Student: The target is a DUF3592 domain-containing protein from Flavobacteriaceae.

Target sequence: MDIKQIISFIKKYYWIAMIPVAIFAFISLEEEKKDIDQNKSITYGVVKRSRPIAKQFSKRHYDYDFYVDGQRFSGSSIGWLSDDIDQGNYYVVEYSIKNPEHSRMDFEIQYSPVVQTNELGKKDTTYIRASEMKMNIPEEYRSRIENLKIDAEMEN

Starting minibinder: NSSGPSVEPGNYEPDDLVDSMVWFRDALENLDRVEAEHPDDEARIEAAEIRVIEEFTLVMEVYFTLLAKAQ

Folding the sequences together gives this model.
């Protein structure tokens, strides 16, 4: 079949294929959204990798990990390339307490982990906005953070 | 965990299916516009037609990937 024949076929029959696709998409999104909304909790997840979307150059898949009660869960969300979403960055993850396999990451605000030893000798991690981290960290720490990023880029 | 063969590049979510359907619709609208505005530009029309085919293929890839995961 040549291109003209394929286009004619698509234009004539695409609606037949799109009806079950749309119904499936609607049901899947509503089920996942409903589960997250009804059983919502939040945590902070880390972007592990980005993947191209075939034939889409302004957006990427961003795979992320997060932890619930020590167990690791993974998810994926689409983000805009222009939002400067990088591997190793932390963002809010909304998930279902009932089924943490249902999750979504919100790329609006980047966070940074702060690890401190509490008075009981345990490691304690809190998350602050990355913009606040840059403003409030001593210059010595800023230099060390920047050097770690440069080393990671050169390692690739 | 050694198999991991599944869908590459397709670790898709339901939002991806909705987005791909919008991009397909946009490609169809683009083809109509190009045919109306540049009817004699065969190269431009062919590029718009290829985009329609590519976006339809992406919808189908995303759909079947998600369908396989839904078990």
């Amino acid at each position: 079949m040549d291109i003209k024949q394929i286009i004619s076929f698509i234009k004539k029959y695409y609606w037949i294929a799109m009806i079950p696709v749309a119904i499936f998409a609607f049901i899947s999104l509503e089920e996942e959204k409903k589960d997250i909304d009804q059983n919502k909790s939040i945590t902070y997840g880390v972007v592990k990798r980005s993947r191209p979307i075939a034939k889409q150059f302004s957006k990427r898949h961003y795979d992320y990990d997060f932890y619930v009660d020590g167990q690791r869960f993974s998810g994926s969300s689409i983000g805009w390339l222009s939002d400067d979403i990088d591997q190793g960055n932390y963002y809010v993850v909304e998930y279902s307490i009932k089924n943490p396999e249902h999750s979504r990451m919100d790329f609006e605000i980047q966070y940074s982990p702060v690890v401190q030893t509490n008075e009981l000798g345990k490691k304690d991690t809190t998350y602050i906005r990355a913009s606040e981290m840059k403003m409030n960290i001593p210059e010595e720490y800023r230099s060390r953070i920047e050097n770690l990023k440069i080393d990671a880029e050169m390692e690739n | 965990n050694s198999s991991g063969p599944s869908v590459e590049p397709g670790n898709y979510e339901p939002d991806d299916l909705v987005d791909s359907m919008v991009w397909f619709r946009d490609a169809l609208e683009n083809l109509d516009r190009v045919e109306a505005e540049h009817p004699d530009d065969e190269a431009r029309i062919e590029a718009a037609e290829i985009r329609v085919i590519e976006e339809f293929t992406l919808v189908m890839e995303v759909y079947f990937t998600l369908l396989a995961k839904a078990q």

All structures here are computer models, and every effect on binding is predicted from them rather than measured.

Binder loop residue S6 has no steady target contact. Is binding preserved, improved, or reduced following S6E?

Tutor: Preserved, according to the prediction. E6 rests against target R51, but the contact brings no clear benefit, so the starting design remains the running best.

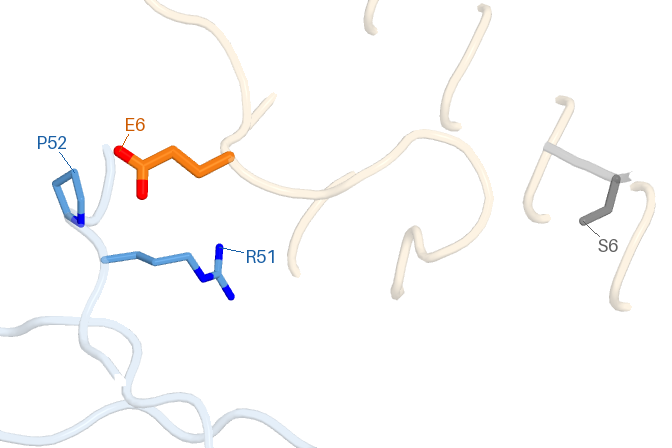
S6E near target R51 and P52, with the old binder overlaid on the new pose, the old side chain in gray, the new one in orange and target residues in blue. Each close-up shows one of several predicted models, with close polar atoms joined by dashes; the text goes by what most predictions agree on, which may be fewer bonds.

Student: In the binder's first helix, L17 touches target V21 and A25, while binder M21 touches target M18, V21 and A22. Is L17S/M21G affinity-enhancing, affinity-reducing, or neutral?

Tutor: It is predicted to be affinity-reducing. S17 only grazes target A25, G21 has no steady contact, and binder I50 loses target I3. Shortening two hydrophobic side chains probably leaves a nonpolar stretch of the target helix uncovered, and glycine may also loosen the binder's helix.

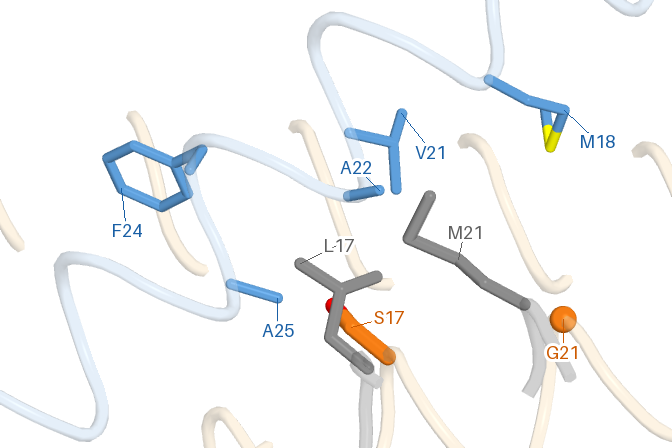
L17S/M21G with target M18, V21, A22, F24 and A25.

Student: Binder P14, in the first helix, sits against target S28 and L29, and binder V52, in the second, meets target I7. Which way does binding move with P14L/V52L?

Tutor: Sharply downward, in the prediction. No reliable bound arrangement emerges, so there are no new contacts to read. The larger leucines might crowd closely fitted sites, but either substitution could be responsible.

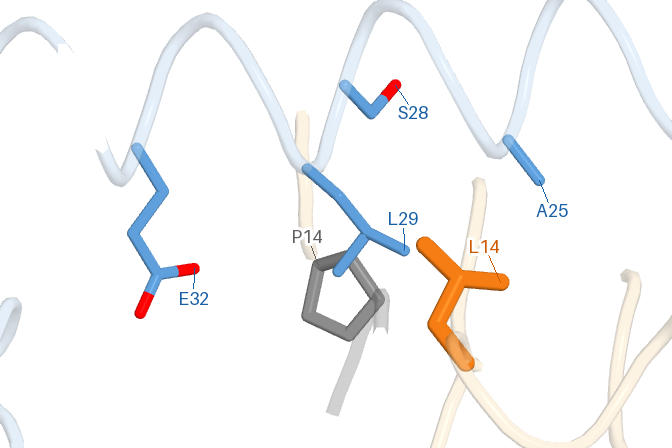
P14L with target A25, S28, L29 and E32.

Student: Binder loop residue N11 has no steady contact, while Y63 in the second helix lies against target V21 and F24. Can I order N11D/Y63M without worrying about losing binding?

Tutor: No, predicted binding drops steeply, and the binder cannot be placed with confidence. Losing an aromatic ring beside target F24 is a plausible cause, though the added negative charge may also matter.

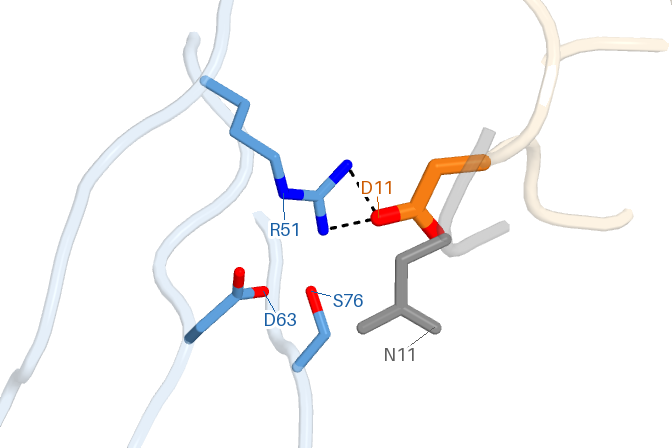
N11D with target R51, D63 and S76.

Student: Binder L28 in the first helix contacts target Y14, and binder M60 in the second just brushes target A17, M18 and V21. Is binding lost with L28Q/M60W?

Tutor: Yes, modelled binding declines greatly. Q28 still meets target Y14, and W60 now presses against all three residues that methionine brushed, so the contacts alone don't explain it. Glutamine may be too polar for its site, or tryptophan too bulky.

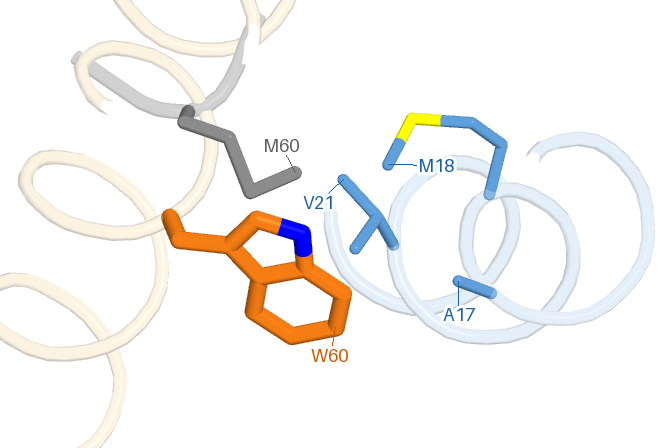
M60W with target A17, M18 and V21.

Student: E46, in the binder's second helix, touches target I3. Suppose E46I is introduced. What happens to binding?

Tutor: Little change is predicted. I46 makes no steady target contact, which suggests that this position's contact with I3 is dispensable. The substitution is not carried forward.

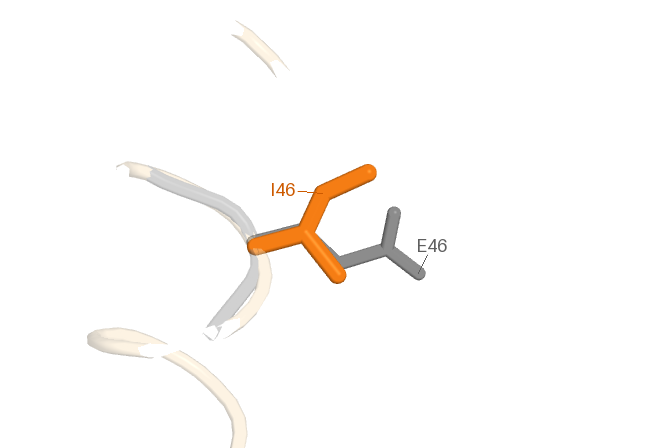
E46I, with the old binder overlaid on the new pose and no target residue near enough to draw.

Student: Binder W23 in the first helix has no steady partner, and L66 in the second touches target F24. Does W23Y/L66V preserve, improve, or reduce binding?

Tutor: It preserves predicted binding. Y23 lies against target loop residues I53 and A54 and hydrogen-bonds to the A54 backbone, while V66 still reaches target F24. Both substitutions may be neutral, or their effects may cancel. Neither is kept.

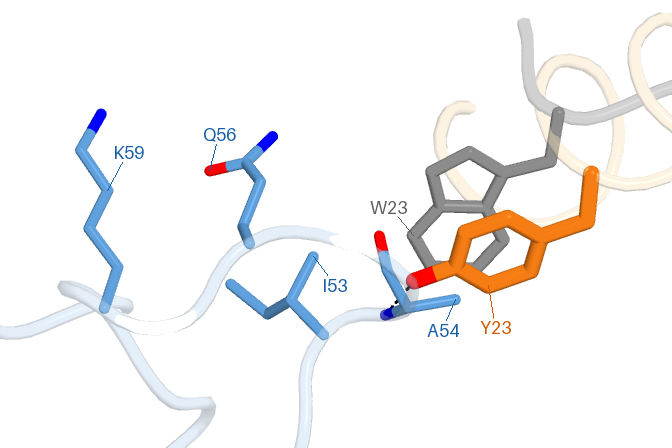
W23Y with target I53, A54, Q56 and K59.

Student: E49, in the binder's second helix, contacts target I3, K4 and I7 and forms a salt bridge with K4. How would you classify E49V?

Tutor: As strongly affinity-reducing in the prediction, with no dependable bound structure. Valine is shorter, cannot pair with lysine's charge and is less favorable in a helix, any of which could contribute.

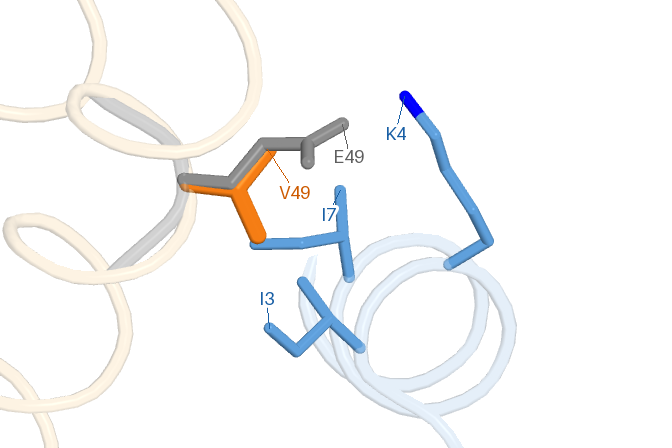
E49V overlaid on the earlier design's pose, with target I3, K4 and I7.

Student: F56, also in the binder's second helix, rests on target I10 and M18. What is the direction of any change with F56H?

Tutor: Downward: computed binding deteriorates greatly, and the binder's placement becomes uncertain. Histidine retains a ring but is smaller and more polar, probably a poor match for these two hydrophobic partners.

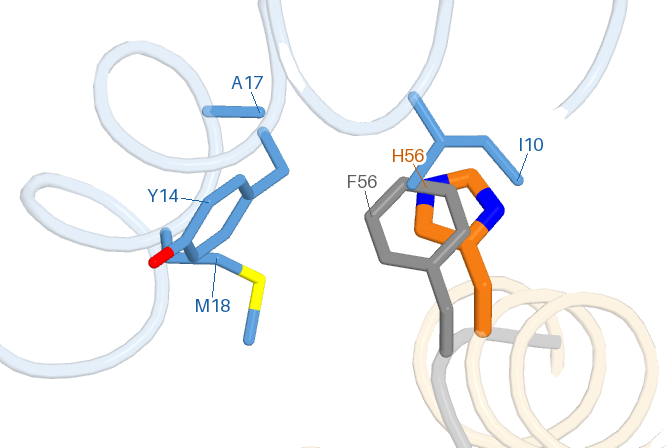
F56H with target I10, Y14, A17 and M18.

Student: Binder L17 covers target V21 and A25. Can I order L17H and expect to keep binding?

Tutor: No, a large drop is predicted, and no convincing complex forms. Both variants with a polar residue here fare worse, and this one isolates the position, suggesting that the patch needs a nonpolar partner.

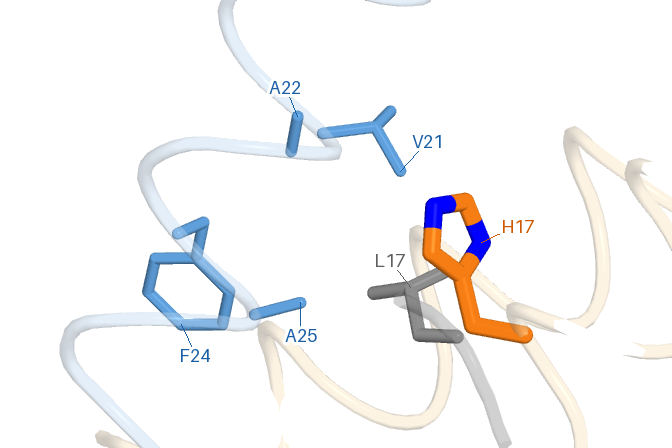
L17H with target V21, A22, F24 and A25.

Student: Binder L28 touches target Y14, whereas binder E54 in the second helix has no steady contact. Is binding lost with L28H/E54R?

Tutor: Yes, predicted binding falls sharply, leaving no trustworthy pose. Both polar replacements of L28 accompany large losses, consistent with a preference for hydrophobic packing on Y14. Each comes with another substitution, however, here a charge reversal, so the cause stays open.

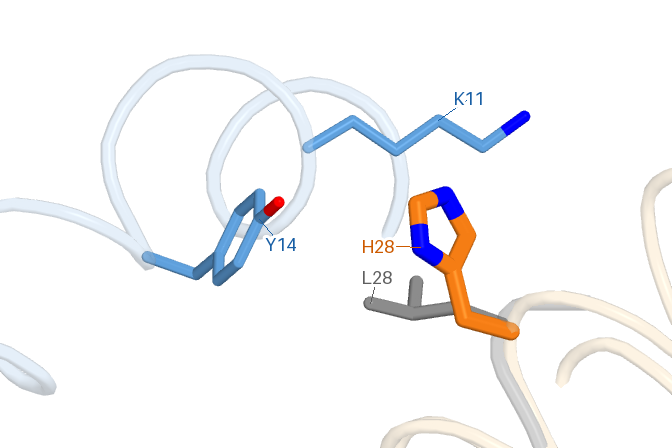
L28H overlaid on the earlier design's pose, with target K11 and Y14.

Student: Binder loop residue E13 lies near target E32, another negative charge. What would happen with E13V?

Tutor: Binding is expected to weaken greatly, and the model cannot settle on a placement. Removing a repulsion would ordinarily help, so the contacts don't account for this result.

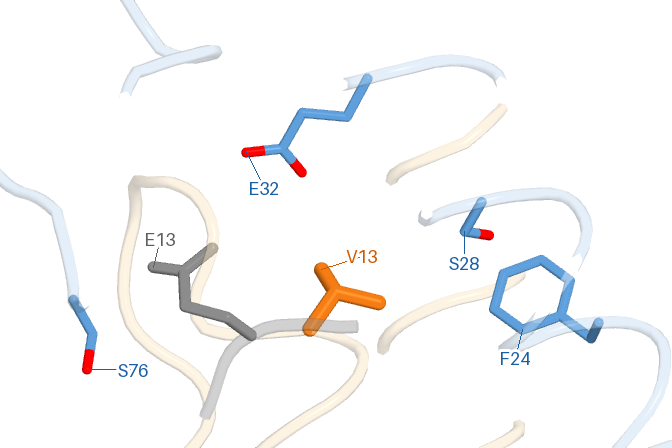
E13V with target F24, S28, E32 and S76.

Student: L67, late in the binder's second helix, touches target F24. Is binding preserved, improved, or reduced following L67V?

Tutor: Preserved, in the model. V67 still touches F24, so a smaller hydrophobic side chain seems sufficient here. The starting design is still the running best.

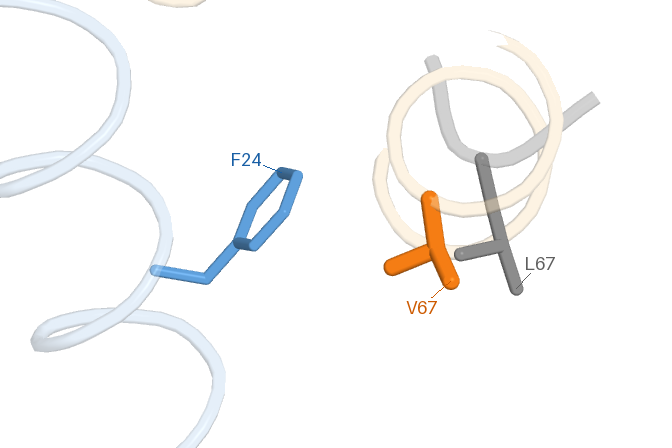
L67V with target F24.

Student: Binder loop residue V7 makes no steady target contact. Would you call V7R affinity-enhancing, affinity-reducing, or neutral?

Tutor: Affinity-enhancing, by prediction, and this variant becomes the running best. R7 has no steady partner either, so direct contacts don't explain the gain. A charged residue may simply suit this loop better than valine.

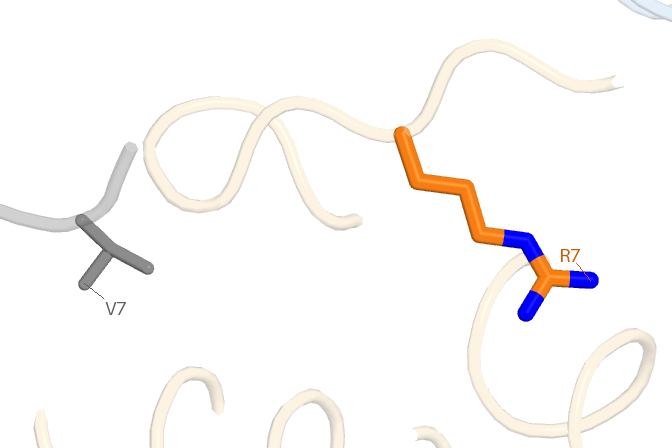
V7R, with the old binder overlaid on the new pose and no target residue near enough to draw.

Student: With V7R in place, binder S6 lightly brushes target R51. Which way does S6E move binding now?

Tutor: No directional change is predicted. E6 has no steady contact, and although binder R7 gains a salt bridge with target D63, there is no clear net benefit. The running best keeps S6.

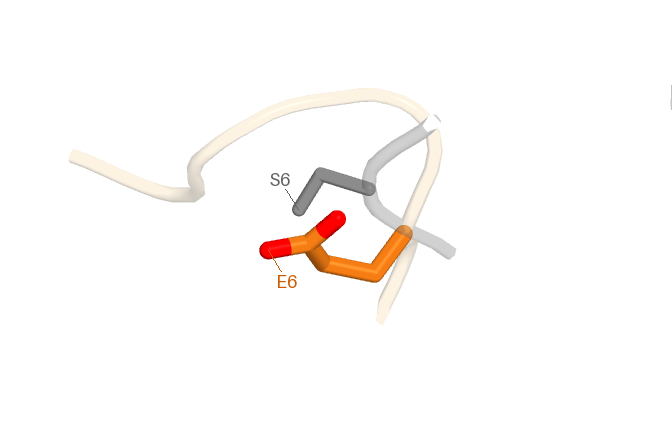
S6E, with no target residue near enough to draw.

Student: Binder P14 meets target S28 and L29, and binder Y63 meets target V21 and F24. Can I add P14N/Y63M without risking binding?

Tutor: No, predicted binding falls far below the running best. N14 keeps both neighbors and hydrogen-bonds to target E32, but M63 retains only target V21. Binder L17 also loses its contact with target F24, and binder D26 with target K55. Both variants containing Y63M do badly, which fits a role for the ring. Yet so do both that replace P14, and neither position is changed alone.

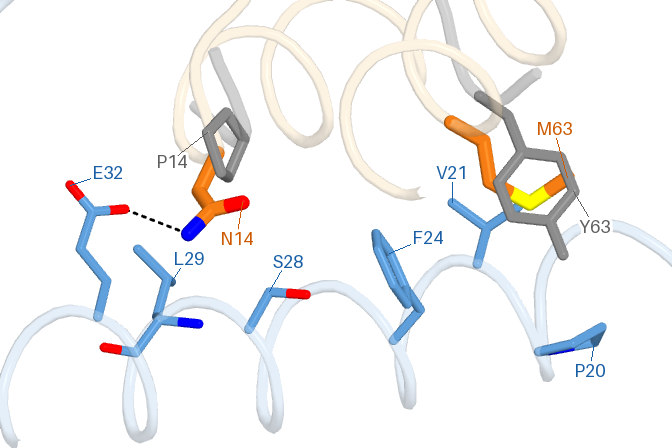
P14N/Y63M with target P20, V21, F24, S28, L29 and E32.

Student: In the binder's first helix, D15 touches target H61, and R25 only skims target K55. Is binding lost with D15L/R25F?

Tutor: No, a gain is predicted, and both substitutions join V7R in the running best. L15 nestles against H61, S76 and I78 on the target's strands, while F25 meets Y14 and M18 in its helical region. Binder E13 gains contact with target G75, and binder W23 with target P52. Binder D19 leaves target A54 and forms a salt bridge with target R51, while binder D26 loses target K55. Replacing two charges with hydrophobic groups probably buries more nonpolar surface, though neither substitution can be credited separately.

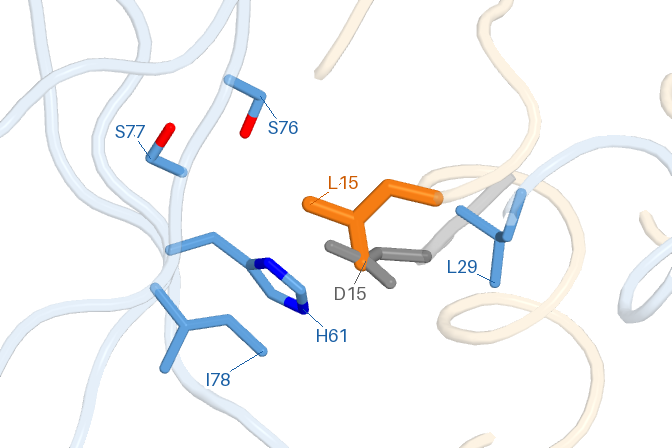
D15L with target L29, H61, S76, S77 and I78.

Student: E35, in the binder's first helix, forms a salt bridge with target K11. Suppose E35L is introduced. What happens?

Tutor: Probably little change in predicted binding. L35 hardly reaches K11, but binder D32, which also pairs with that lysine in the running best, may make the lost bridge expendable. E35 stays.

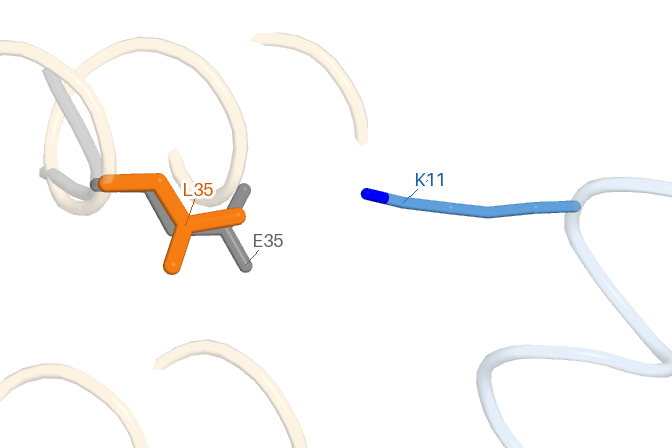
E35L with target K11.

Student: Which design is best overall?

Tutor: The one carrying V7R/D15L/R25F. It is predicted to bind far better than the start, and its interface is modelled with confidence.

Final sequence: NSSGPSREPGNYEPLDLVDSMVWFFDALENLDRVEAEHPDDEARIEAAEIRVIEEFTLVMEVYFTLLAKAQ

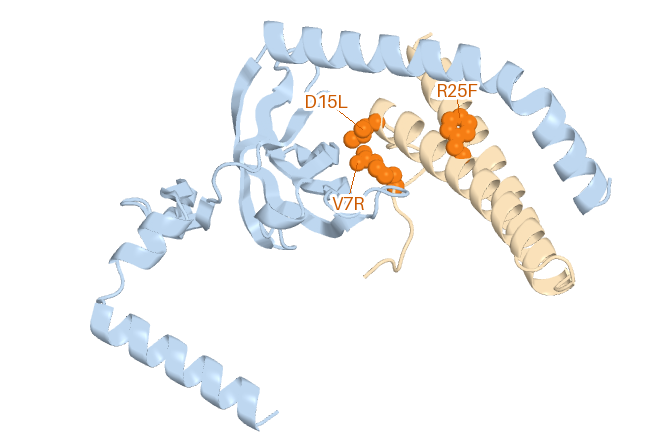
The final complex, with the target in pale blue, the binder in pale orange and the V7R/D15L/R25F side chains as orange spheres.

Student: What does this target want from a binder?

Tutor: The predictions favor hydrophobic coverage of its helical surface. The clearest cases are binder L17 against target V21, F24 and A25, and binder F56 against target I10, A17 and M18. Paired substitutions suggest, less firmly, keeping binder P14, M21, L28, V52 and the aromatic Y63. Coverage extends favorably with binder L15 on the target's strands together with F25 beside target Y14 and M18.

Among charged binder residues, the predictions favor E49, which pairs with target K4, as well as E13 and R7, whose value the contacts don't explain. Binder positions 6, 35, 46 and 67 tolerate the substitutions tried.

They argue against putting polar residues at the central hydrophobic positions, and against trusting a substitution just because it adds a contact: variants here gain a hydrogen bond, a salt bridge or extra packing without any gain in predicted binding.